Interviewer: The target is a rhodanese domain-containing protein from Sphingobacterium: MIKILTLPEFKAQIENKPVQLLDVRTEMEYDLGKIEGSTLINVQSSDFEELAAQKVNLDEPIYLYCRSGMRSQIAAKLLENIGAKEIYDLQGGYVSWIQNNK

The starting binder is a nanobody: QVQLQESGGGLVQPGGSLRLSCAASGFDFSSSLMSWVRQAPGEGREWVSSIYTGTGRTYYDDSVKGRFTIARDNVKNTLYLLMDSLKSDDTAVYYCTTVVDDEETPIATDVWGQGTQVTVSS

Predicted complex (target, then binder):
């Protein structure tokens, strides 16, 4: 299951408990700013599925984001392909996040 | 300058076939995640297919699996989408897209072609 969450929905779900939070952007983007608690797995890297299988519990909810939405939609499909069950994607990505968290 | 240019769209009857091409320049095509995305009039963008050009590993949306084939030519820096068994639901503008890191800027850039129209009608 893949669901796109609005920013308020995404914030509400990640703020009050430990969650699996993935940043699927590049290392350069991550180094310049990220959502606190996120793990970087760059979807542009061809080892994305292998890294996700090592770093993520596929039976638990996964929250992910990219810069503006397209890369994270692709990443969600790749995660589903390797057995992820419950995936939440941040609508508007990191751009939306930083506009509302300054 | 990074550029993507699609071609090969057209008008086709249901059950027909088309081959789309995407000429790429200005980045390392052979180490990329390249994608096809489509947009029907008045609709949001719909991911169709992706390929890691280095490994050749491919991915498809369920709605096109078994009918469409994504391919690449790393010598010509060209992405392809072979579309068979076309349906009216496949009518859309088809874009190729990727993300590139620009060493002159610290922010990855989404790159899109101009799109090519595919129309499936009787």

Where do they meet?

Designer: The site spans the target's loop residues Val43 to Ser46 and Arg67, and helical residues including Glu29, Glu49, Met70, Arg71 and Leu78. Numbering is sequential along each chain, without an antibody scheme. All structures and outcomes here are computed, and none is confirmed by experiment.

Interviewer: Call the best design so far the reference. What do Y52W in CDR2 and D101E in CDR3 do to it?

Designer: The variant ranks far lower. The binder's Tyr52 hydrogen-bonds to the target's Val43 backbone and lies against Ser45, Ser46 and Leu78. Tryptophan stays on that loop but loses the bond and Leu78, while Glu101 moves against target Thr26. I suspect the missing hydroxyl, though the edits aren't separated.

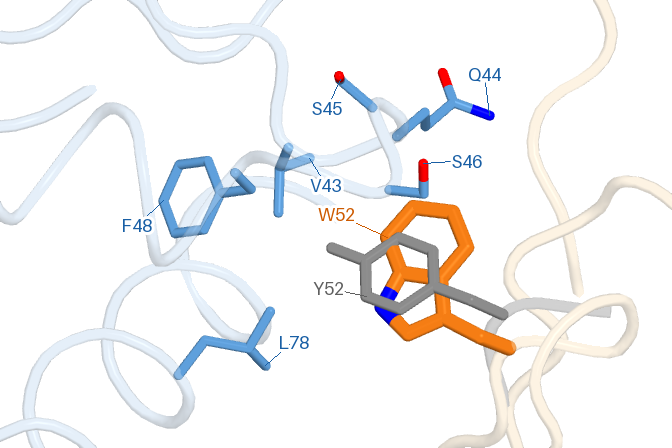
Y52W beside target Val43, Ser45, Ser46 and Leu78, with the old side chain gray, the new one orange and target residues blue. The close-ups each come from a single predicted structure, whose polar contacts are dashed; the text follows the consensus of the predictions, so the two can differ.

Interviewer: What about G54S in CDR2 with I107E in CDR3?

Designer: The modelled interface improves, and this becomes the reference. Ser54 grazes target Ser46, where glycine has no steady contact. Glu107 rests against target Arg67, which isoleucine only brushes. An acid plausibly suits that positive neighbor, but either edit could contribute.

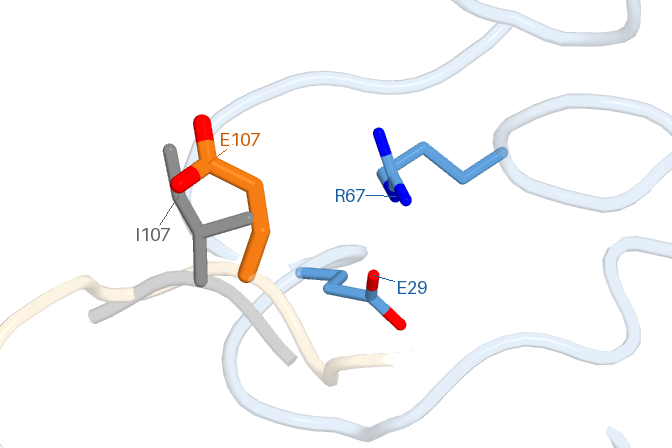
I107E with target Glu29 and Arg67.

Interviewer: And L33V in CDR1 with S54N?

Designer: That pair is disfavored by the calculation. Shortening binder Leu33 shifts its contact from target Val43 to Gln44, exchanging a hydrophobic partner for a polar one. Asn54 gains a hydrogen bond to target Ser46, apparently without compensating.

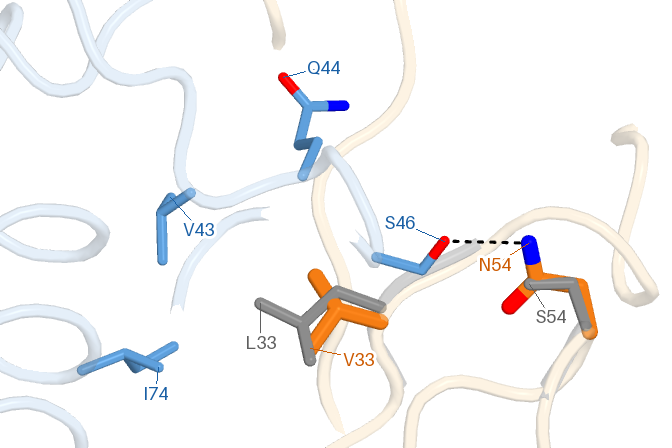
L33V and S54N near target Val43, Gln44 and Ser46.

Interviewer: How do Y59F in CDR2 and P106A in CDR3 fare?

Designer: They rank about level, so the reference stays. Phe59 loses tyrosine's hydrogen bond to target Glu49 but still covers Leu78. Ala106 keeps proline's contact with target Met28 and releases Leu32. Salt bridges also rearrange elsewhere, so gains and losses may cancel.

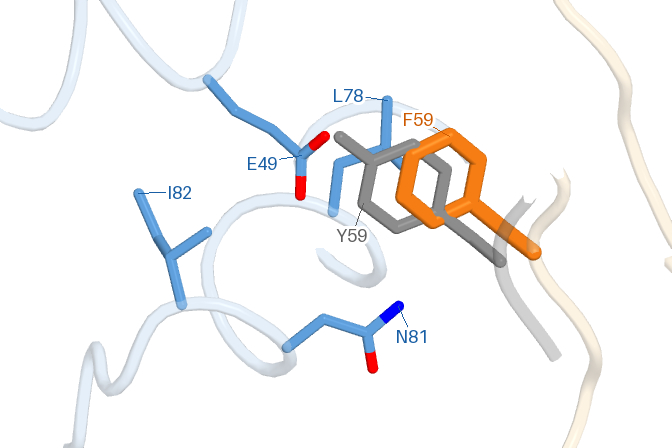
Y59F among target Glu49, Leu78 and Asn81.

Interviewer: What does V99A in CDR3 do alone?

Designer: It ranks higher and is carried forward. Alanine keeps the backbone hydrogen bond to target Gln44 and the contact with Arg71, shedding valine's packing against Gln44. My inference is that a small side chain fits more comfortably between these long polar residues.

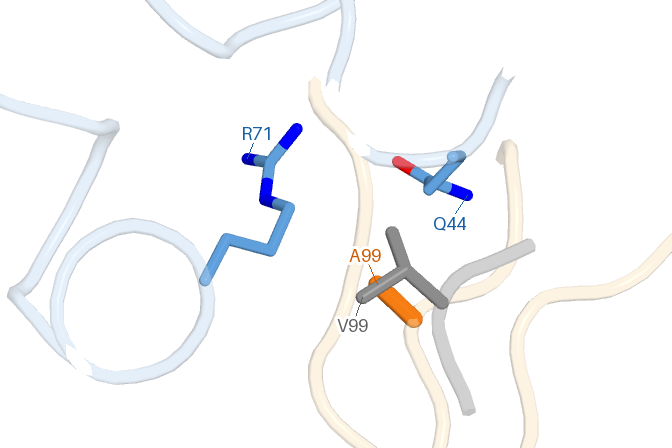
V99A with target Gln44 and Arg71.

Interviewer: And A99K at the same position?

Designer: The modelled interface deteriorates sharply. Lysine loses alanine's backbone bond to target Gln44 and brings a positive charge close to Arg71. Backbone bonds to target Asn81 and Glu29 disappear too, suggesting that bulk and repulsion disturb the wider fit.

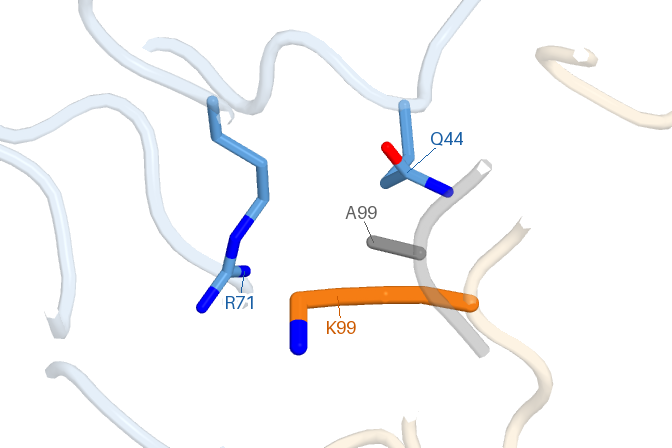
A99K with target Gln44 and Arg71.

Interviewer: What happens with R57H in CDR2?

Designer: The ranking is essentially unchanged, and the edit isn't kept. Binder Arg57 forms a salt bridge with target Glu49, whereas histidine hardly reaches it. That bridge seems to add little overall.

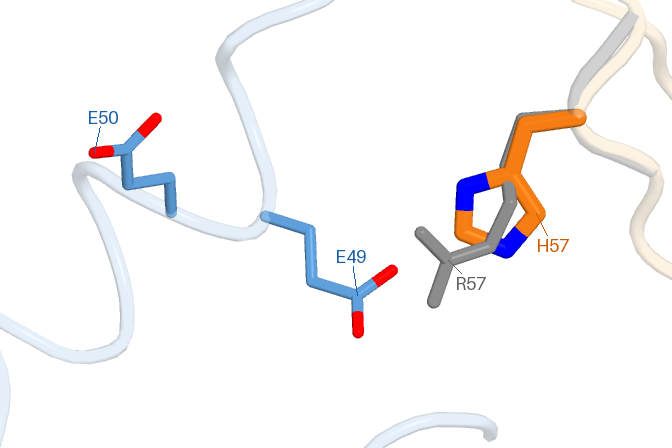
R57H near target Glu49 and Glu50.

Interviewer: Suppose L33V comes with S54Y?

Designer: The variant ranks worse. Valine again trades target Val43 for Gln44. Tyr54, despite its size, only skims target Ser46, as serine does, so the ring provides no evident new packing.

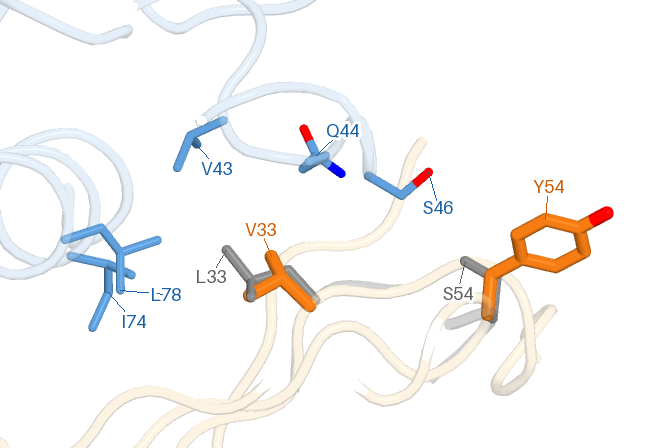
L33V and S54Y near target Val43, Gln44 and Ser46.

Interviewer: How about S50T in CDR2 with A99I?

Designer: Together they are expected to hurt. Thr50 settles against target Leu78, which serine only grazes. Ile99 keeps the backbone bond to target Gln44 and restores valine-like packing there. This fits a preference for a small residue at 99, although threonine may share the cost.

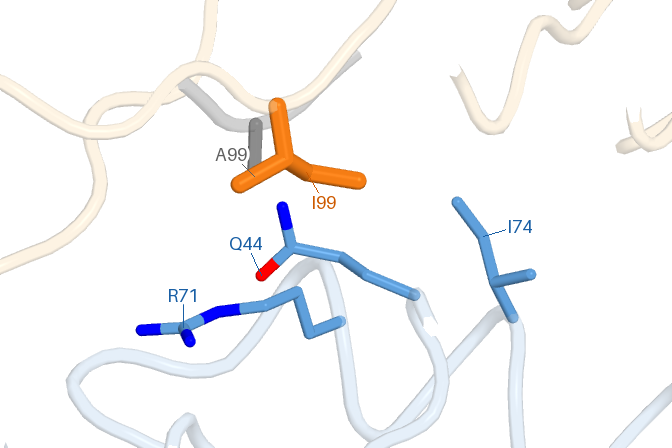
A99I with target Gln44, Arg71 and Ile74.

Interviewer: What of Y52L with Y59R?

Designer: They are strongly disfavored by the calculation. Leu52 retains only target Ser46, losing the Val43 backbone bond and the ring's broader contact. Arg59 replaces a hydrogen bond to target Glu49 with a salt bridge, but that charge pairing doesn't rescue the variant.

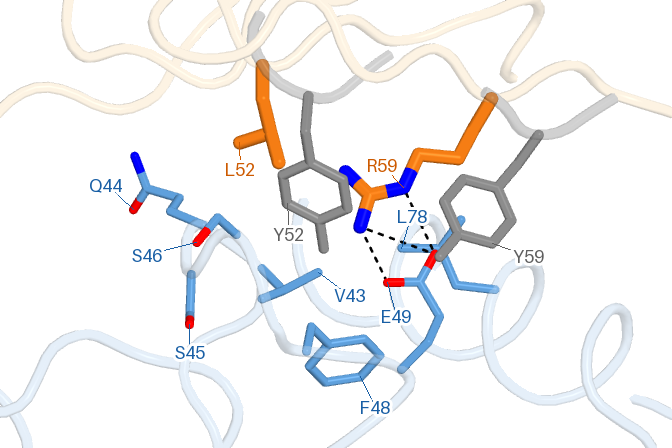
Y52L and Y59R with target Val43, Ser46, Glu49 and Leu78.

Interviewer: And S50D with D101N?

Designer: This ranks far worse. Asp50 brushes target Ile74 and loses serine's light touch on Leu78, while Asn101 grazes target Thr26 and Gln44 as aspartate does. These small shifts explain little, though a charge beside hydrophobic residues could be costly.

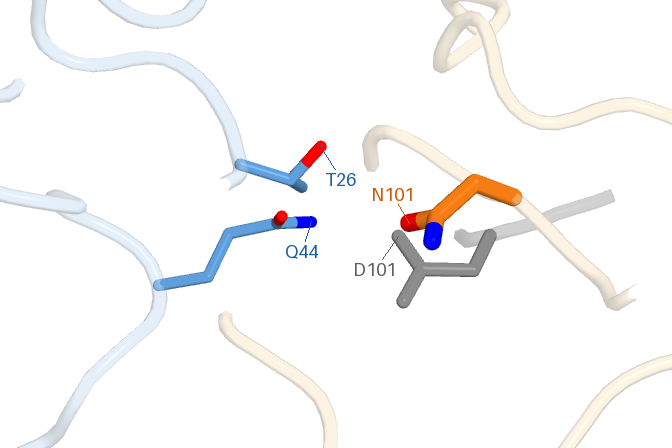
D101N beside target Thr26 and Gln44.

Interviewer: What if R57H is paired with P106G?

Designer: The pair is favored by the calculation and becomes the reference. His57 hydrogen-bonds to target Glu49 in place of the salt bridge. Gly106 gives up proline's packing on target Met28 and Leu32, only skimming the surface. Since R57H alone is neutral, glycine probably matters, alone or with histidine, perhaps by letting CDR3 relax.

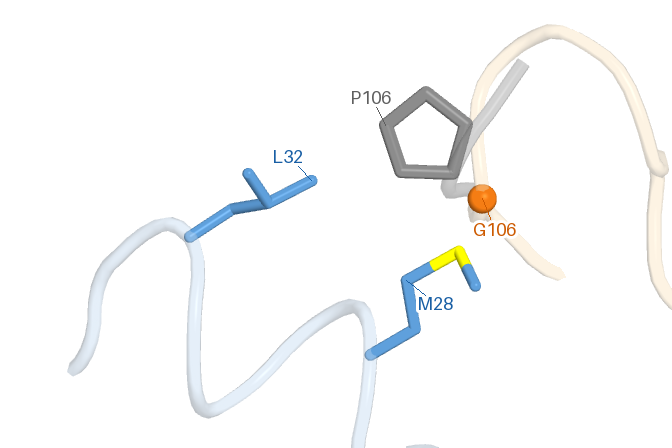
P106G with target Met28 and Leu32.

Interviewer: How do S50L and T55D, both in CDR2, compare?

Designer: They rank lower. Light contacts become firmer, with Leu50 against target Leu78 and Asp55 hydrogen-bonded to target Ser46. However, binder Tyr52 loses Leu78, and binder Tyr59 loses its bond to target Glu49. The new contacts may displace more useful ones.

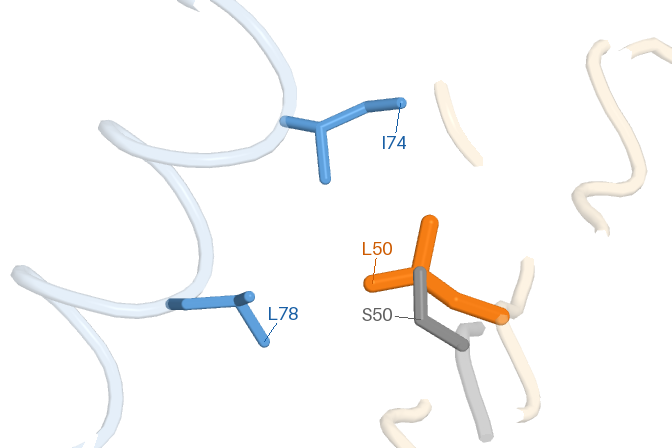
S50L beside target Ile74 and Leu78.

Interviewer: What does L33V do by itself?

Designer: It is expected to hurt considerably. The contact again moves from target Val43 to Gln44, and binder Glu107 loses the salt bridge it makes with target Arg67 in this reference. With the edit isolated, leucine's longer reach looks important, even though CDR3 gains backbone bonds.

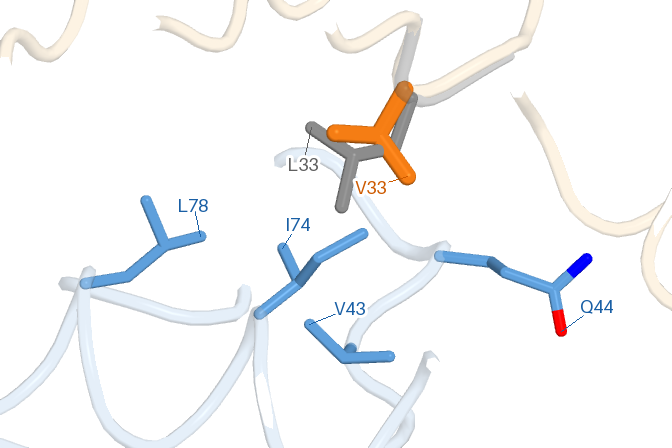
L33V with target Val43, Gln44, Ile74 and Leu78.

Interviewer: And D101N with A108D in CDR3?

Designer: The modelled interface deteriorates. Asn101 loses the hydrogen bond that aspartate now makes to target Gln44. Asp108 keeps alanine's backbone bond to target Glu29 and adds a salt bridge with Arg71, but it also sits near Glu29's negative charge. The lost bond or the repulsion could outweigh that bridge.

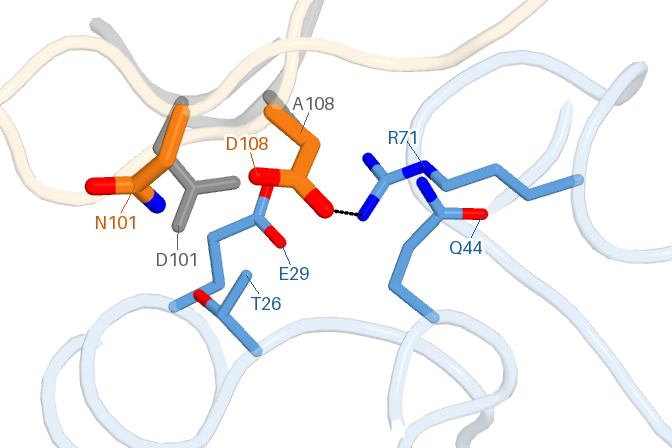
A108D and D101N among target Thr26, Glu29, Gln44 and Arg71.

Interviewer: What about Y52E alone?

Designer: It ranks much lower. The prediction gives no reliable placement, so I can't describe glutamate's contacts. Removing the ring and hydroxyl that engage the target's Val43 loop plausibly takes away an anchor.

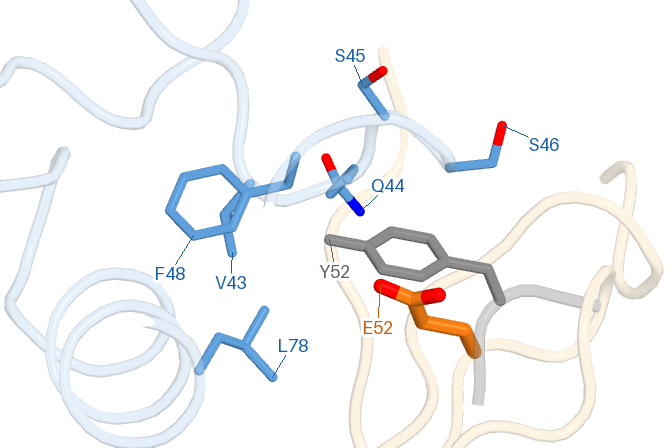
Y52E with target Val43, Ser45, Ser46 and Leu78.

Interviewer: And Y52R with E107I?

Designer: The calculation disfavors that heavily. Arg52 bonds to the target's Val43 and Ser45 backbones and pairs with Glu49, but lacks tyrosine's contact with Leu78. Ile107 leaves target Arg67 for Glu29 and Leu32, forfeiting the salt bridge. Either loss could be responsible.

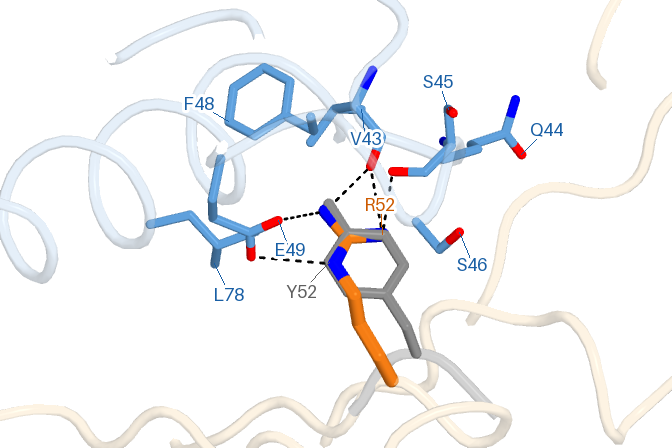
Y52R with target Val43, Ser45, Glu49 and Leu78.

Interviewer: How does S50T fare with T55V?

Designer: The variant ranks far worse. Thr50 only grazes target Ile74, while Val55 sits more firmly on target Ser46 than threonine does. Binder Tyr60 loses its backbone bond to target Asn81, and binder Ala99 leaves target Gln44. The contacts don't clearly explain so large a drop.

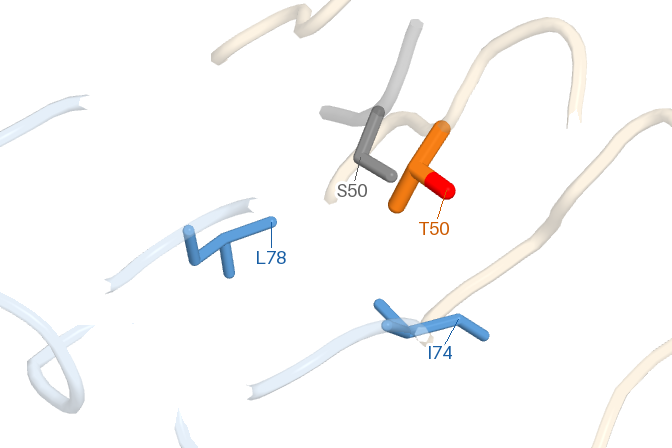
S50T beside target Ile74 and Leu78.

Interviewer: Which design ranks best overall?

Designer: The one carrying G54S, R57H, V99A, P106G and I107E, which ranks far above the start and has a confidently predicted interface: QVQLQESGGGLVQPGGSLRLSCAASGFDFSSSLMSWVRQAPGEGREWVSSIYTSTGHTYYDDSVKGRFTIARDNVKNTLYLLMDSLKSDDTAVYYCTTAVDDEETGEATDVWGQGTQVTVSS

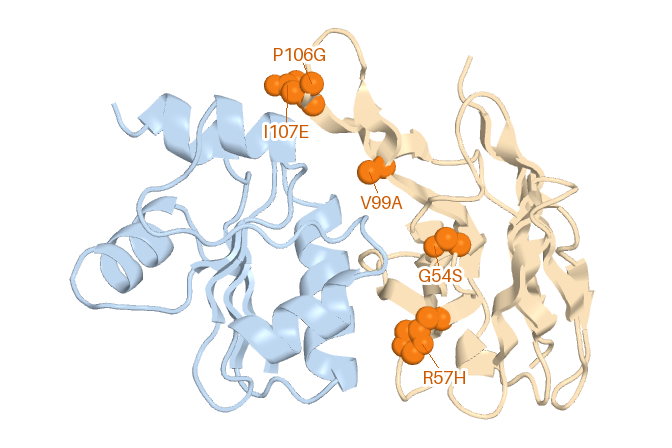
The final complex, with the target pale blue, the binder pale orange and side chains that differ from the start as orange spheres.

Interviewer: So what does this target want from a binder?

Designer: The predictions favor Tyr52 on the binder, bonding to the target's Val43 backbone while reaching Leu78, and Leu33, long enough to meet Val43. Binder His57 and Tyr59 hydrogen-bond to target Glu49, where a salt bridge seems unnecessary. The framework adds Trp47 against target Lys77 and Leu78, Trp112 against target Met70, and Tyr60's backbone bond to target Asn81, though no variant edits these positions.

In CDR3, they favor a small Ala99 beside target Gln44 and Arg71. Paired edits also support a flexible Gly106, an acidic Glu107 facing target Arg67, and Asp101 bonded to target Gln44.

They argue against replacing binder Tyr52, shortening Leu33, or placing like charges near target Arg71 or Glu29. Every variant that enlarges binder Ser50 also ranks lower, though always with another edit present. An added contact is best weighed against what it displaces.